Designing an antibody against a Posidoniimonas corsicana helix-turn-helix domain protein

The binder, an antibody Fv, covers a patch of helices and an arginine-bearing loop on a helix-turn-helix domain protein from Posidoniimonas corsicana. The helices offer hydrophobic side chains mixed with polar and acidic ones.

Target sequence: MQQTTRVLDSCRLPVIHIDTLAEHLRVERRWIINHWLKYDGPAGPCPHWRDGQNTFFHVGDLDEWTHRRCLPENR

Starting design: VH: QVQLQQSGAELVRAGSSVKMSCKASGYTINYGIINWVKQRPGQGLEWIGYINPFIDYISYNEKFKGKTTLTVDRSSSTAYMQLRSLTSEDAAVYFCAREASYGFFSTPGVMDSWGQGTTLTVSS VL: DIQMTQTTSSLSASLGDRVTISCRASQDISNKLNWYQQKPDGTVKLLIYYTNNLQSGVPSRFSGSGSGTDYSLTISNLEHEDIATYFCQQASTLSLTFGGGTKLEIK

Co-folded model of the target and the binder:
Amino acid sequence: MQQTTRVLDSCRLPVIHIDTLAEHLRVERRWIINHWLKYDGPAGPCPHWRDGQNTFFHVGDLDEWTHRRCLPENR
Amino acid sequence: QVQLQQSGAELVRAGSSVKMSCKASGYTINYGIINWVKQRPGQGLEWIGYINPFIDYISYNEKFKGKTTLTVDRSSSTAYMQLRSLTSEDAAVYFCAREASYGFFSTPGVMDSWGQGTTLTVSS
Amino acid sequence: DIQMTQTTSSLSASLGDRVTISCRASQDISNKLNWYQQKPDGTVKLLIYYTNNLQSGVPSRFSGSGSGTDYSLTISNLEHEDIATYFCQQASTLSLTFGGGTKLEIK
Repeated sequence: MQQTTRVLDSCRLPVIHIDTLAEHLRVERRWIINHWLKYDGPAGPCPHWRDGQNTFFHVGDLDEWTHRRCLPENR
Repeated sequence: QVQLQQSGAELVRAGSSVKMSCKASGYTINYGIINWVKQRPGQGLEWIGYINPFIDYISYNEKFKGKTTLTVDRSSSTAYMQLRSLTSEDAAVYFCAREASYGFFSTPGVMDSWGQGTTLTVSS
Repeated sequence: DIQMTQTTSSLSASLGDRVTISCRASQDISNKLNWYQQKPDGTVKLLIYYTNNLQSGVPSRFSGSGSGTDYSLTISNLEHEDIATYFCQQASTLSLTFGGGTKLEIK
């Protein structure tokens, strides 16, 4: 059974905003855009979605994508 | 138990280069940002720069650009700092320090583990 | 670069005292202020991160406070092991900067 709208908003974790991700990686936001969102290697661009001017990531997708990108066949 | 073990004291001639090491244990080196810090005798702490091995990103304090090269060797879990064109101004203790990481969530700029320091003496 | 100022370079106090060490930033650092202890043998350890979060293994007699540009470290019930130099450091920007340090001596 699905929860109410207010509870559903609190159940959207773990999600990270691009500016928060940049802070945790200690890079500028544009570095993430240029190297992850515009990544043209075999692993494909980093999974994300947008809500207006905001860019978001599911943490599980980040973990999977960064692992896949670092595999020997993708270097 | 995160530990950063730094290489031993160095006595190096002015004009030459030195490369010092910082061996990490107790965590996977890709999941920690390594900062380097300078301390001249009787003086305070000065941030040199950092390397983020997860993304192969390096940033330097502008004062140390051209003087310093930061690298990491993942196979040995060791970070390195090279100083070039040594002068008496480079005689100092140099620390490496790690920022805590929990996957994609960290405490940026918080150096929770420090190496013991490497003393550099510069001879003329 | 954000400049960090510790106007008191040296401080003398007695065992059991409460001491407060001040740190001022040249601009708002949004509570991203850390405190480090350097013992006389040169070893450095983190005490407080992001203004008021006590690092694991640090005695509860250490505490931090502040906001905006003004921050402080308080040591209650001063002990012999607290003889050290204390540095503040801002983490609001990618470029990190330290205060000049405050040397604490016990008379």

Every structure and binding outcome here comes from prediction rather than measurement. Residues are numbered sequentially along each chain, not by an antibody scheme, and binder residues are marked heavy or light.

At the start, target Arg26 is surrounded by heavy Ile33, Asn35, Tyr50, Glu99 and Pro108 and light Leu94 and Leu96. Heavy CDR-H2 lies against target Leu25, Val27, Trp31 and Trp36, while heavy Phe104 and Phe105 in CDR-H3 rest on the helices.

1. What happens with heavy I55V in CDR-H2 and heavy S106E in CDR-H3? Prediction: Computed binding goes down. The valine keeps the isoleucine's contacts with target Leu25, Trp31 and Trp36, but the glutamate only grazes target His24, to which the serine hydrogen-bonds. The pose shifts, and heavy Asn35 loses its bond to target Arg26. The lost hydrogen bonds may be the cost, though neither change is tested alone.

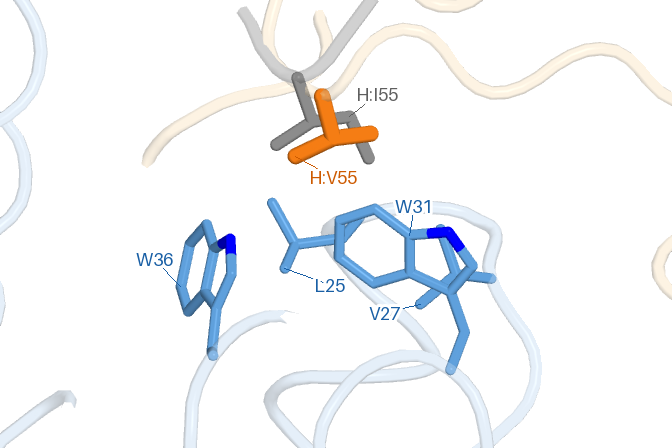
Heavy I55V, with the old side chain gray, the new one orange, and target Leu25, Val27, Trp31 and Trp36 blue. The close-ups each come from a single predicted structure, whose polar contacts are dashed; the text goes by what most predictions agree on, which may be fewer bonds.

2. How do heavy F105Y and G109D, both in CDR-H3, fare? Prediction: They send computed binding down. The tyrosine keeps target Val59 but trades Ile16 for Arg12, and the aspartate forms a salt bridge with target Arg26, which the glycine hardly reaches. Meanwhile heavy Ser106 loses part of its hydrogen bonding to target His24. The added bridge apparently does not make up for the disturbance to the loop.

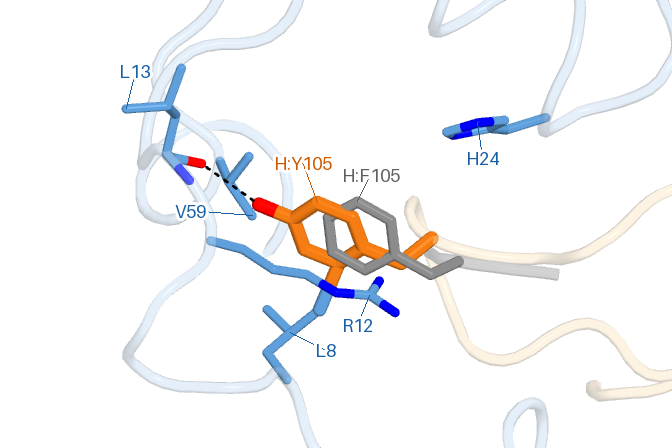
Heavy F105Y with target Leu8, Arg12, Leu13, His24 and Val59, the old binder overlaid on the new pose.

3. What follows from heavy I55P and Y57V in CDR-H2? Prediction: Computed binding goes down sharply, and the mutant cannot be placed reliably on the target. The original isoleucine and tyrosine together cover target Leu25, Val27, Trp31 and Trp36. Proline restricts the backbone and valine is much smaller than tyrosine, so either could spoil this hydrophobic cover.

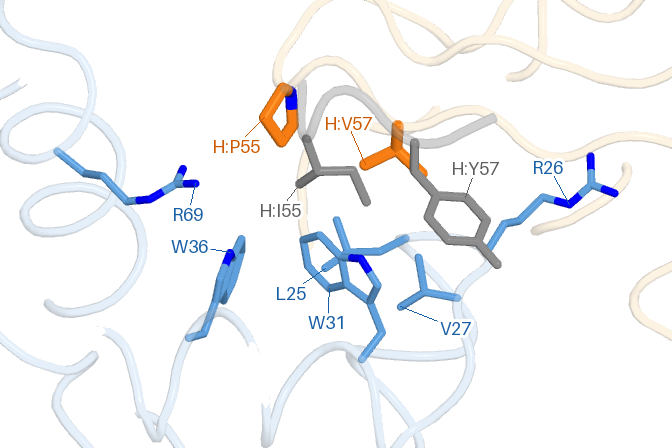
Heavy I55P and Y57V overlaid on the earlier pose, with target Leu25, Arg26, Val27, Trp31, Trp36 and Arg69.

4. What about heavy I33Y in CDR-H1 with light L96F in CDR-L3? Prediction: Computed binding goes far down. Both original side chains lie against target Arg26. Aromatic rings may crowd the space that holds the arginine, but the mutant has no dependable pose in which to check this.

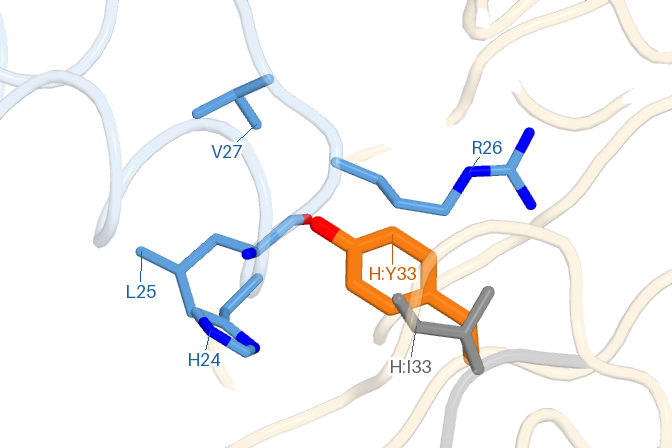
Heavy I33Y overlaid on the earlier pose, with target His24, Leu25, Arg26 and Val27.

5. What does heavy P108N in CDR-H3 do? Prediction: This change alone takes computed binding steeply down. The proline sits against target Glu23, His24 and Arg26, whereas the asparagine mutant's placement is uncertain. The ring probably both supplies a packing surface and holds the loop in shape, jobs that suit a flexible, polar residue poorly.

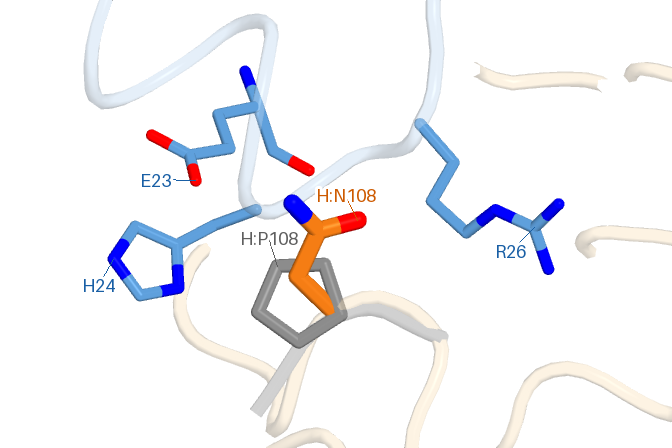
Heavy P108N overlaid on the earlier pose, with target Glu23, His24 and Arg26.

6. How does heavy Y50H in CDR-H2 fare? Prediction: Computed binding goes up, and this mutant replaces the start as the best design so far. Like the tyrosine, the histidine touches target Arg26 and hydrogen-bonds to its backbone, and it adds a bond to the side chain. The smaller polar ring may fit this crowded site better, even though heavy Phe54 leaves target Leu25 and heavy Ser106 loses some bonding to target His24.

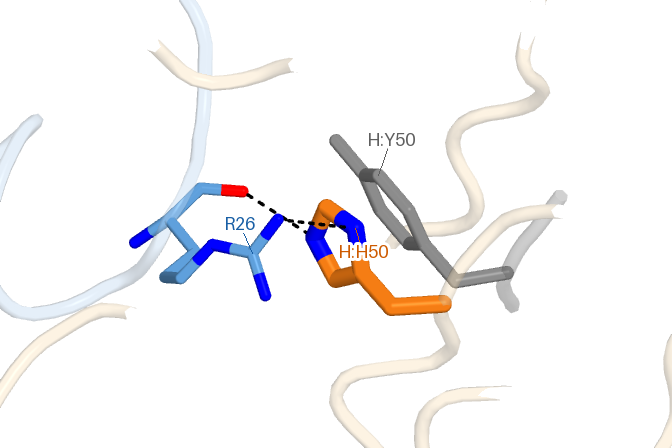
Heavy Y50H beside target Arg26.

7. What comes of heavy G103W and S106G in CDR-H3? Prediction: Computed binding stays about level, so neither change is kept. The tryptophan reaches target Leu25, Trp36 and Thr66, where the original glycine offers almost nothing, but heavy Phe104 gives up target Trp36, Asp63 and Thr66. The serine's hydrogen bonds to target His24 also disappear. Gains and losses seem to cancel.

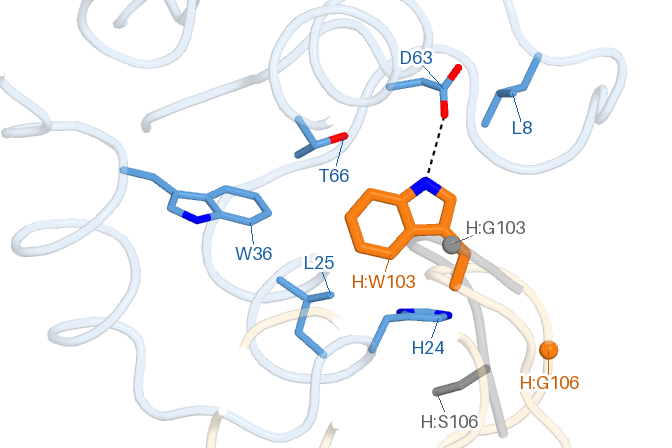
Heavy G103W and S106G with target Leu8, His24, Leu25, Trp36, Asp63 and Thr66.

8. What happens with heavy N35D in CDR-H1 and heavy G103R in CDR-H3? Prediction: Computed binding goes up, and both changes join heavy Y50H in the best design so far. The aspartate turns a hydrogen bond with target Arg26 into a salt bridge, and the arginine bridges to target Asp63, which the glycine does not contact. Heavy His50 loses its added bond, and heavy Phe105 leaves target Ile16. Pairing opposite charges plausibly explains the gain, though this mutant cannot divide the credit.

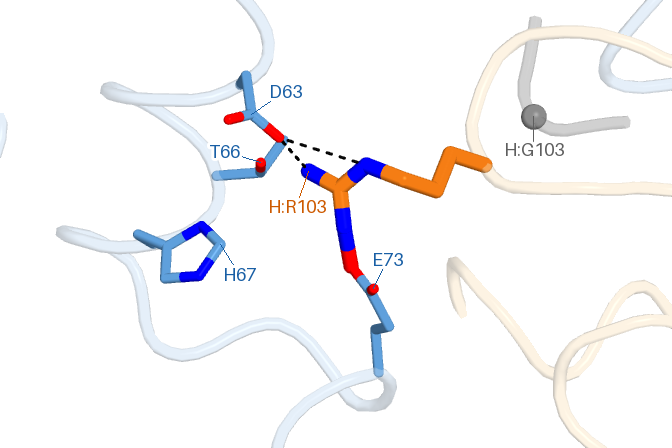
Heavy G103R with target Asp63, Thr66, His67 and Glu73.

9. What is the effect of heavy N52I in CDR-H2? Prediction: Computed binding goes down a long way. The asparagine hydrogen-bonds to the backbone of target Leu25, while the isoleucine's nonpolar side chain cannot and leans on target Arg26 instead. Heavy Ile55 also loses target Leu25. New contacts appear elsewhere without rescuing the mutant, suggesting that the asparagine anchors its loop.

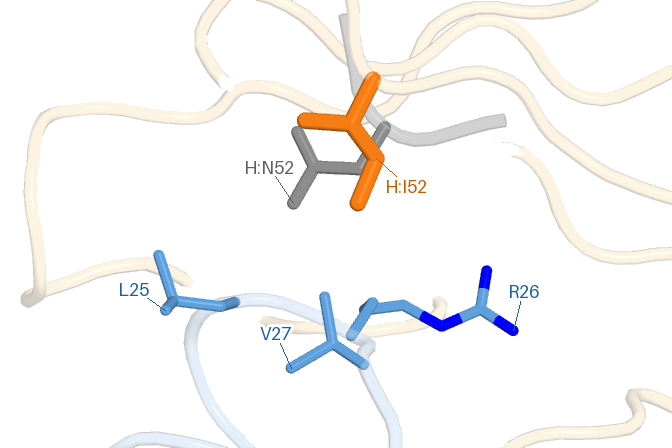
Heavy N52I beside target Leu25, Arg26 and Val27.

10. What does heavy E99Y in CDR-H3 do? Prediction: It brings computed binding down. The tyrosine still lies against target Arg26, but the glutamate's salt bridge is gone. This position appears to need negative charge as well as contact.

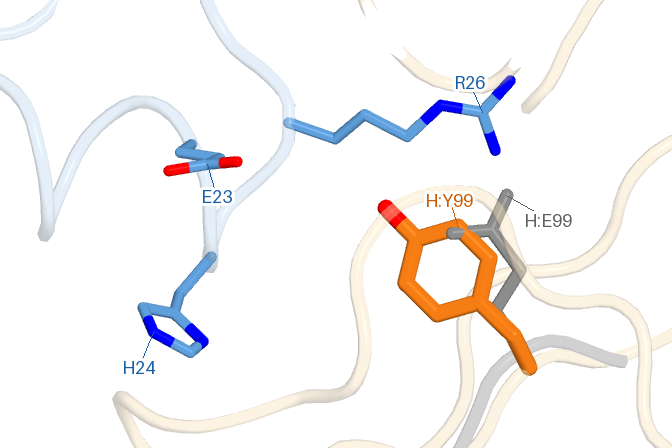
Heavy E99Y with target Glu23, His24 and Arg26, the old binder overlaid on the new pose.

11. What about heavy N30L in CDR-H1? Prediction: Computed binding is essentially unchanged, and the change is not carried forward. Neither asparagine nor leucine makes lasting contact with the target, which probably explains why polarity matters little here.

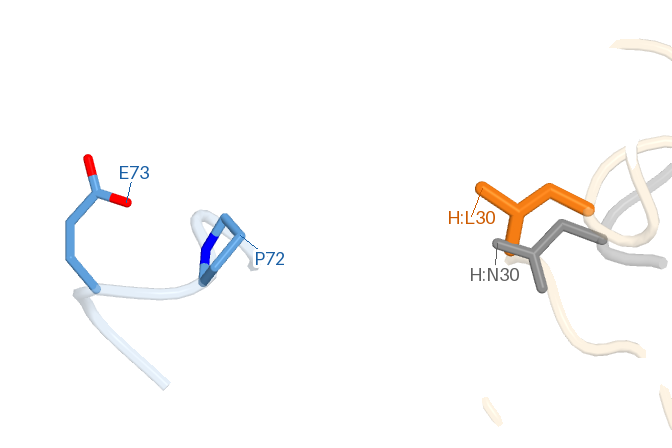
Heavy N30L with target Pro72 and Glu73.

12. How do heavy P53L in CDR-H2 and heavy R103G in CDR-H3 fare? Prediction: Together they drive computed binding far down. Returning to glycine removes the salt bridge to target Asp63, a likely cost. Neither proline nor leucine at heavy position 53 steadily touches the target, but replacing a proline could also alter the loop's shape.

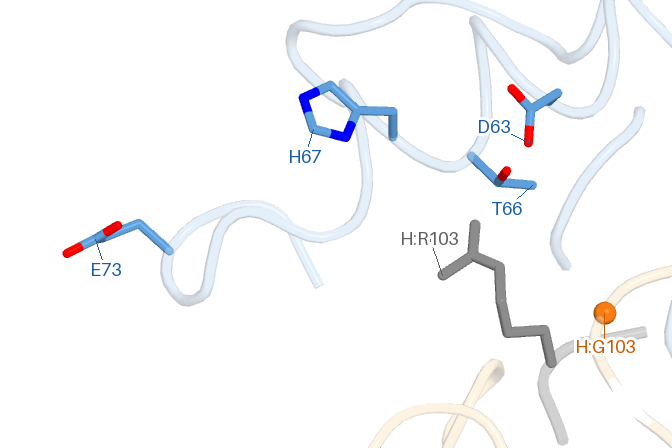
Heavy R103G with target Asp63, Thr66, His67 and Glu73.

13. What follows from heavy Y57Q in CDR-H2 and heavy S106Y in CDR-H3? Prediction: Computed binding goes down sharply. The glutamine still meets target Val27 and Trp31, though without an aromatic face. The new tyrosine lacks the serine's hydrogen bonds to target His24, and heavy Phe104 slips off target Asp63 and Thr66. Poorer hydrophobic cover and a disturbed CDR-H3 could both contribute.

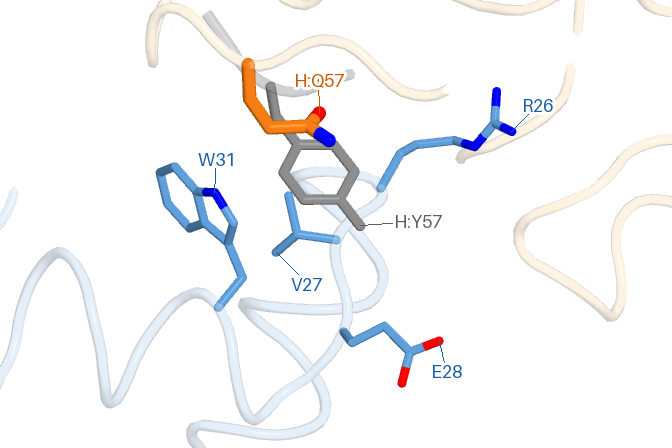
Heavy Y57Q beside target Arg26, Val27, Glu28 and Trp31.

14. What comes of heavy H50Y in CDR-H2 with heavy R103G in CDR-H3? Prediction: Computed binding goes steeply down. The tyrosine makes the same kinds of contact with target Arg26 as the histidine, so the visible loss is the bridge to target Asp63. This mutant is the starting design plus heavy N35D, so that change alone does not account for the predicted gains.

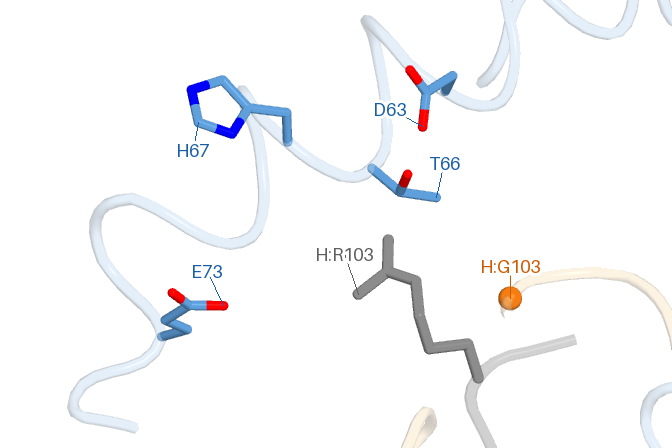
Heavy R103G shown among target Asp63, Thr66, His67 and Glu73.

15. What is the effect of light L94W in CDR-L3? Prediction: With this change, computed binding goes down. The backbone hydrogen bond to target Arg26 survives, but the leucine's snug contact with target Arg26 and Val27 does not. Tryptophan may be too large and flat to settle into the same space.

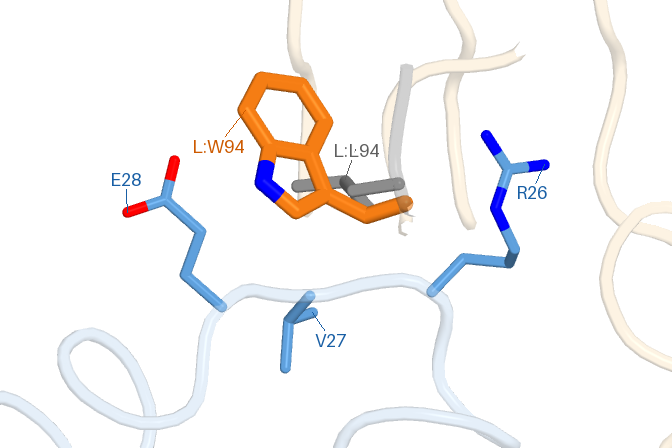
Light L94W beside target Arg26, Val27 and Glu28.

16. What happens with heavy Y31H in CDR-H1 and heavy R103F in CDR-H3? Prediction: Computed binding goes down. Heavy position 31 has no stable target contact either way. The phenylalanine exchanges the arginine's salt bridge for packing against target Trp36, Leu62, Asp63 and Thr66. The pose shifts and heavy Phe104 moves toward target Ile16 and Val59, so the new ring seems mostly to take over its neighbour's site.

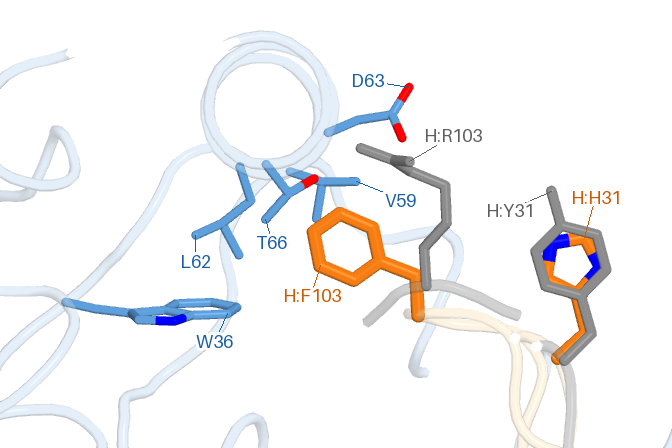
Heavy R103F and Y31H with target Trp36, Val59, Leu62, Asp63 and Thr66, the old binder overlaid on the new pose.

17. How do heavy I55Y and Y57V in CDR-H2 fare? Prediction: Computed binding goes far down, and no trustworthy pose emerges. The original pair covers target Leu25, Val27, Trp31 and Trp36, and its branched and aromatic shapes apparently cannot trade places. Mutant 3 shares heavy Y57V and a similar result, which casts suspicion on that change without isolating it.

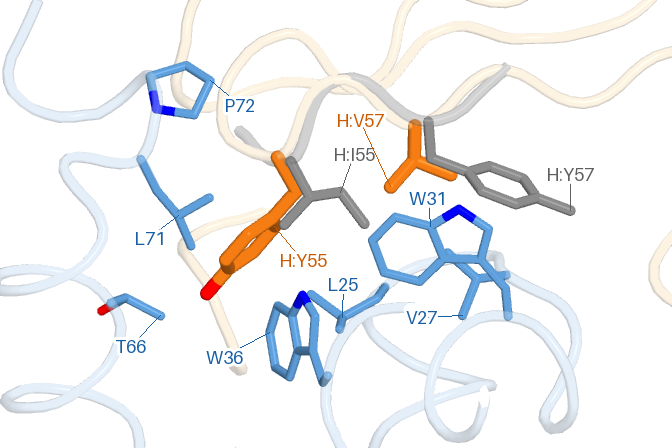
Heavy I55Y and Y57V overlaid on the earlier pose, with target Leu25, Val27, Trp31, Trp36, Thr66, Leu71 and Pro72.

The best design overall is mutant 8, carrying heavy N35D, Y50H and G103R. Its computed binding is far above that of the start, and its interface is modelled with moderate confidence.

Final design: VH: QVQLQQSGAELVRAGSSVKMSCKASGYTINYGIIDWVKQRPGQGLEWIGHINPFIDYISYNEKFKGKTTLTVDRSSSTAYMQLRSLTSEDAAVYFCAREASYRFFSTPGVMDSWGQGTTLTVSS VL: DIQMTQTTSSLSASLGDRVTISCRASQDISNKLNWYQQKPDGTVKLLIYYTNNLQSGVPSRFSGSGSGTDYSLTISNLEHEDIATYFCQQASTLSLTFGGGTKLEIK

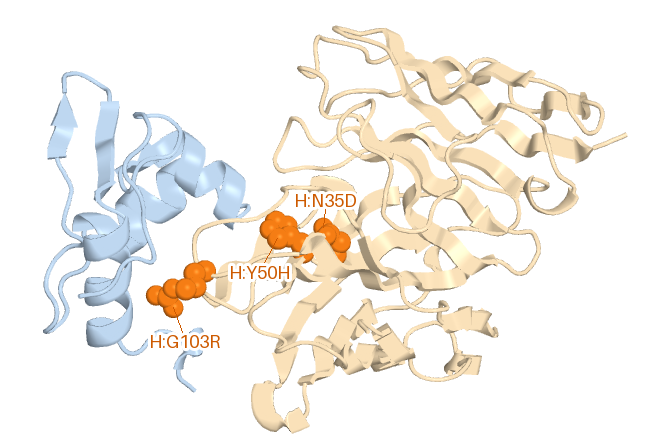
The whole final complex, with the target pale blue, the binder pale orange and side chains that differ from the start as orange spheres.

What does this target want from a binder? The predictions favor a close-fitting, acidic pocket for target Arg26: negative charge at heavy Asp35 and Glu99, a small polar ring at heavy His50, and nonaromatic walls at heavy Ile33 and Pro108 and light Leu94 and Leu96. Beside it, they favor small hydrogen-bonding residues, heavy Asn52 for the backbone of target Leu25 and, less certainly, heavy Ser106 for target His24.

On the hydrophobic surface, they favor branched heavy Ile55 and aromatic heavy Tyr57 and Phe104, with positive heavy Arg103 facing target Asp63. They disfavor added aromatic bulk around target Arg26, removing the salt bridges or heavy Pro108, and rings that merely displace heavy Phe104. The evidence is most direct for heavy positions 50, 52, 99 and 108 and light position 94, each changed alone; the rest is inferred from paired changes and modelled contacts.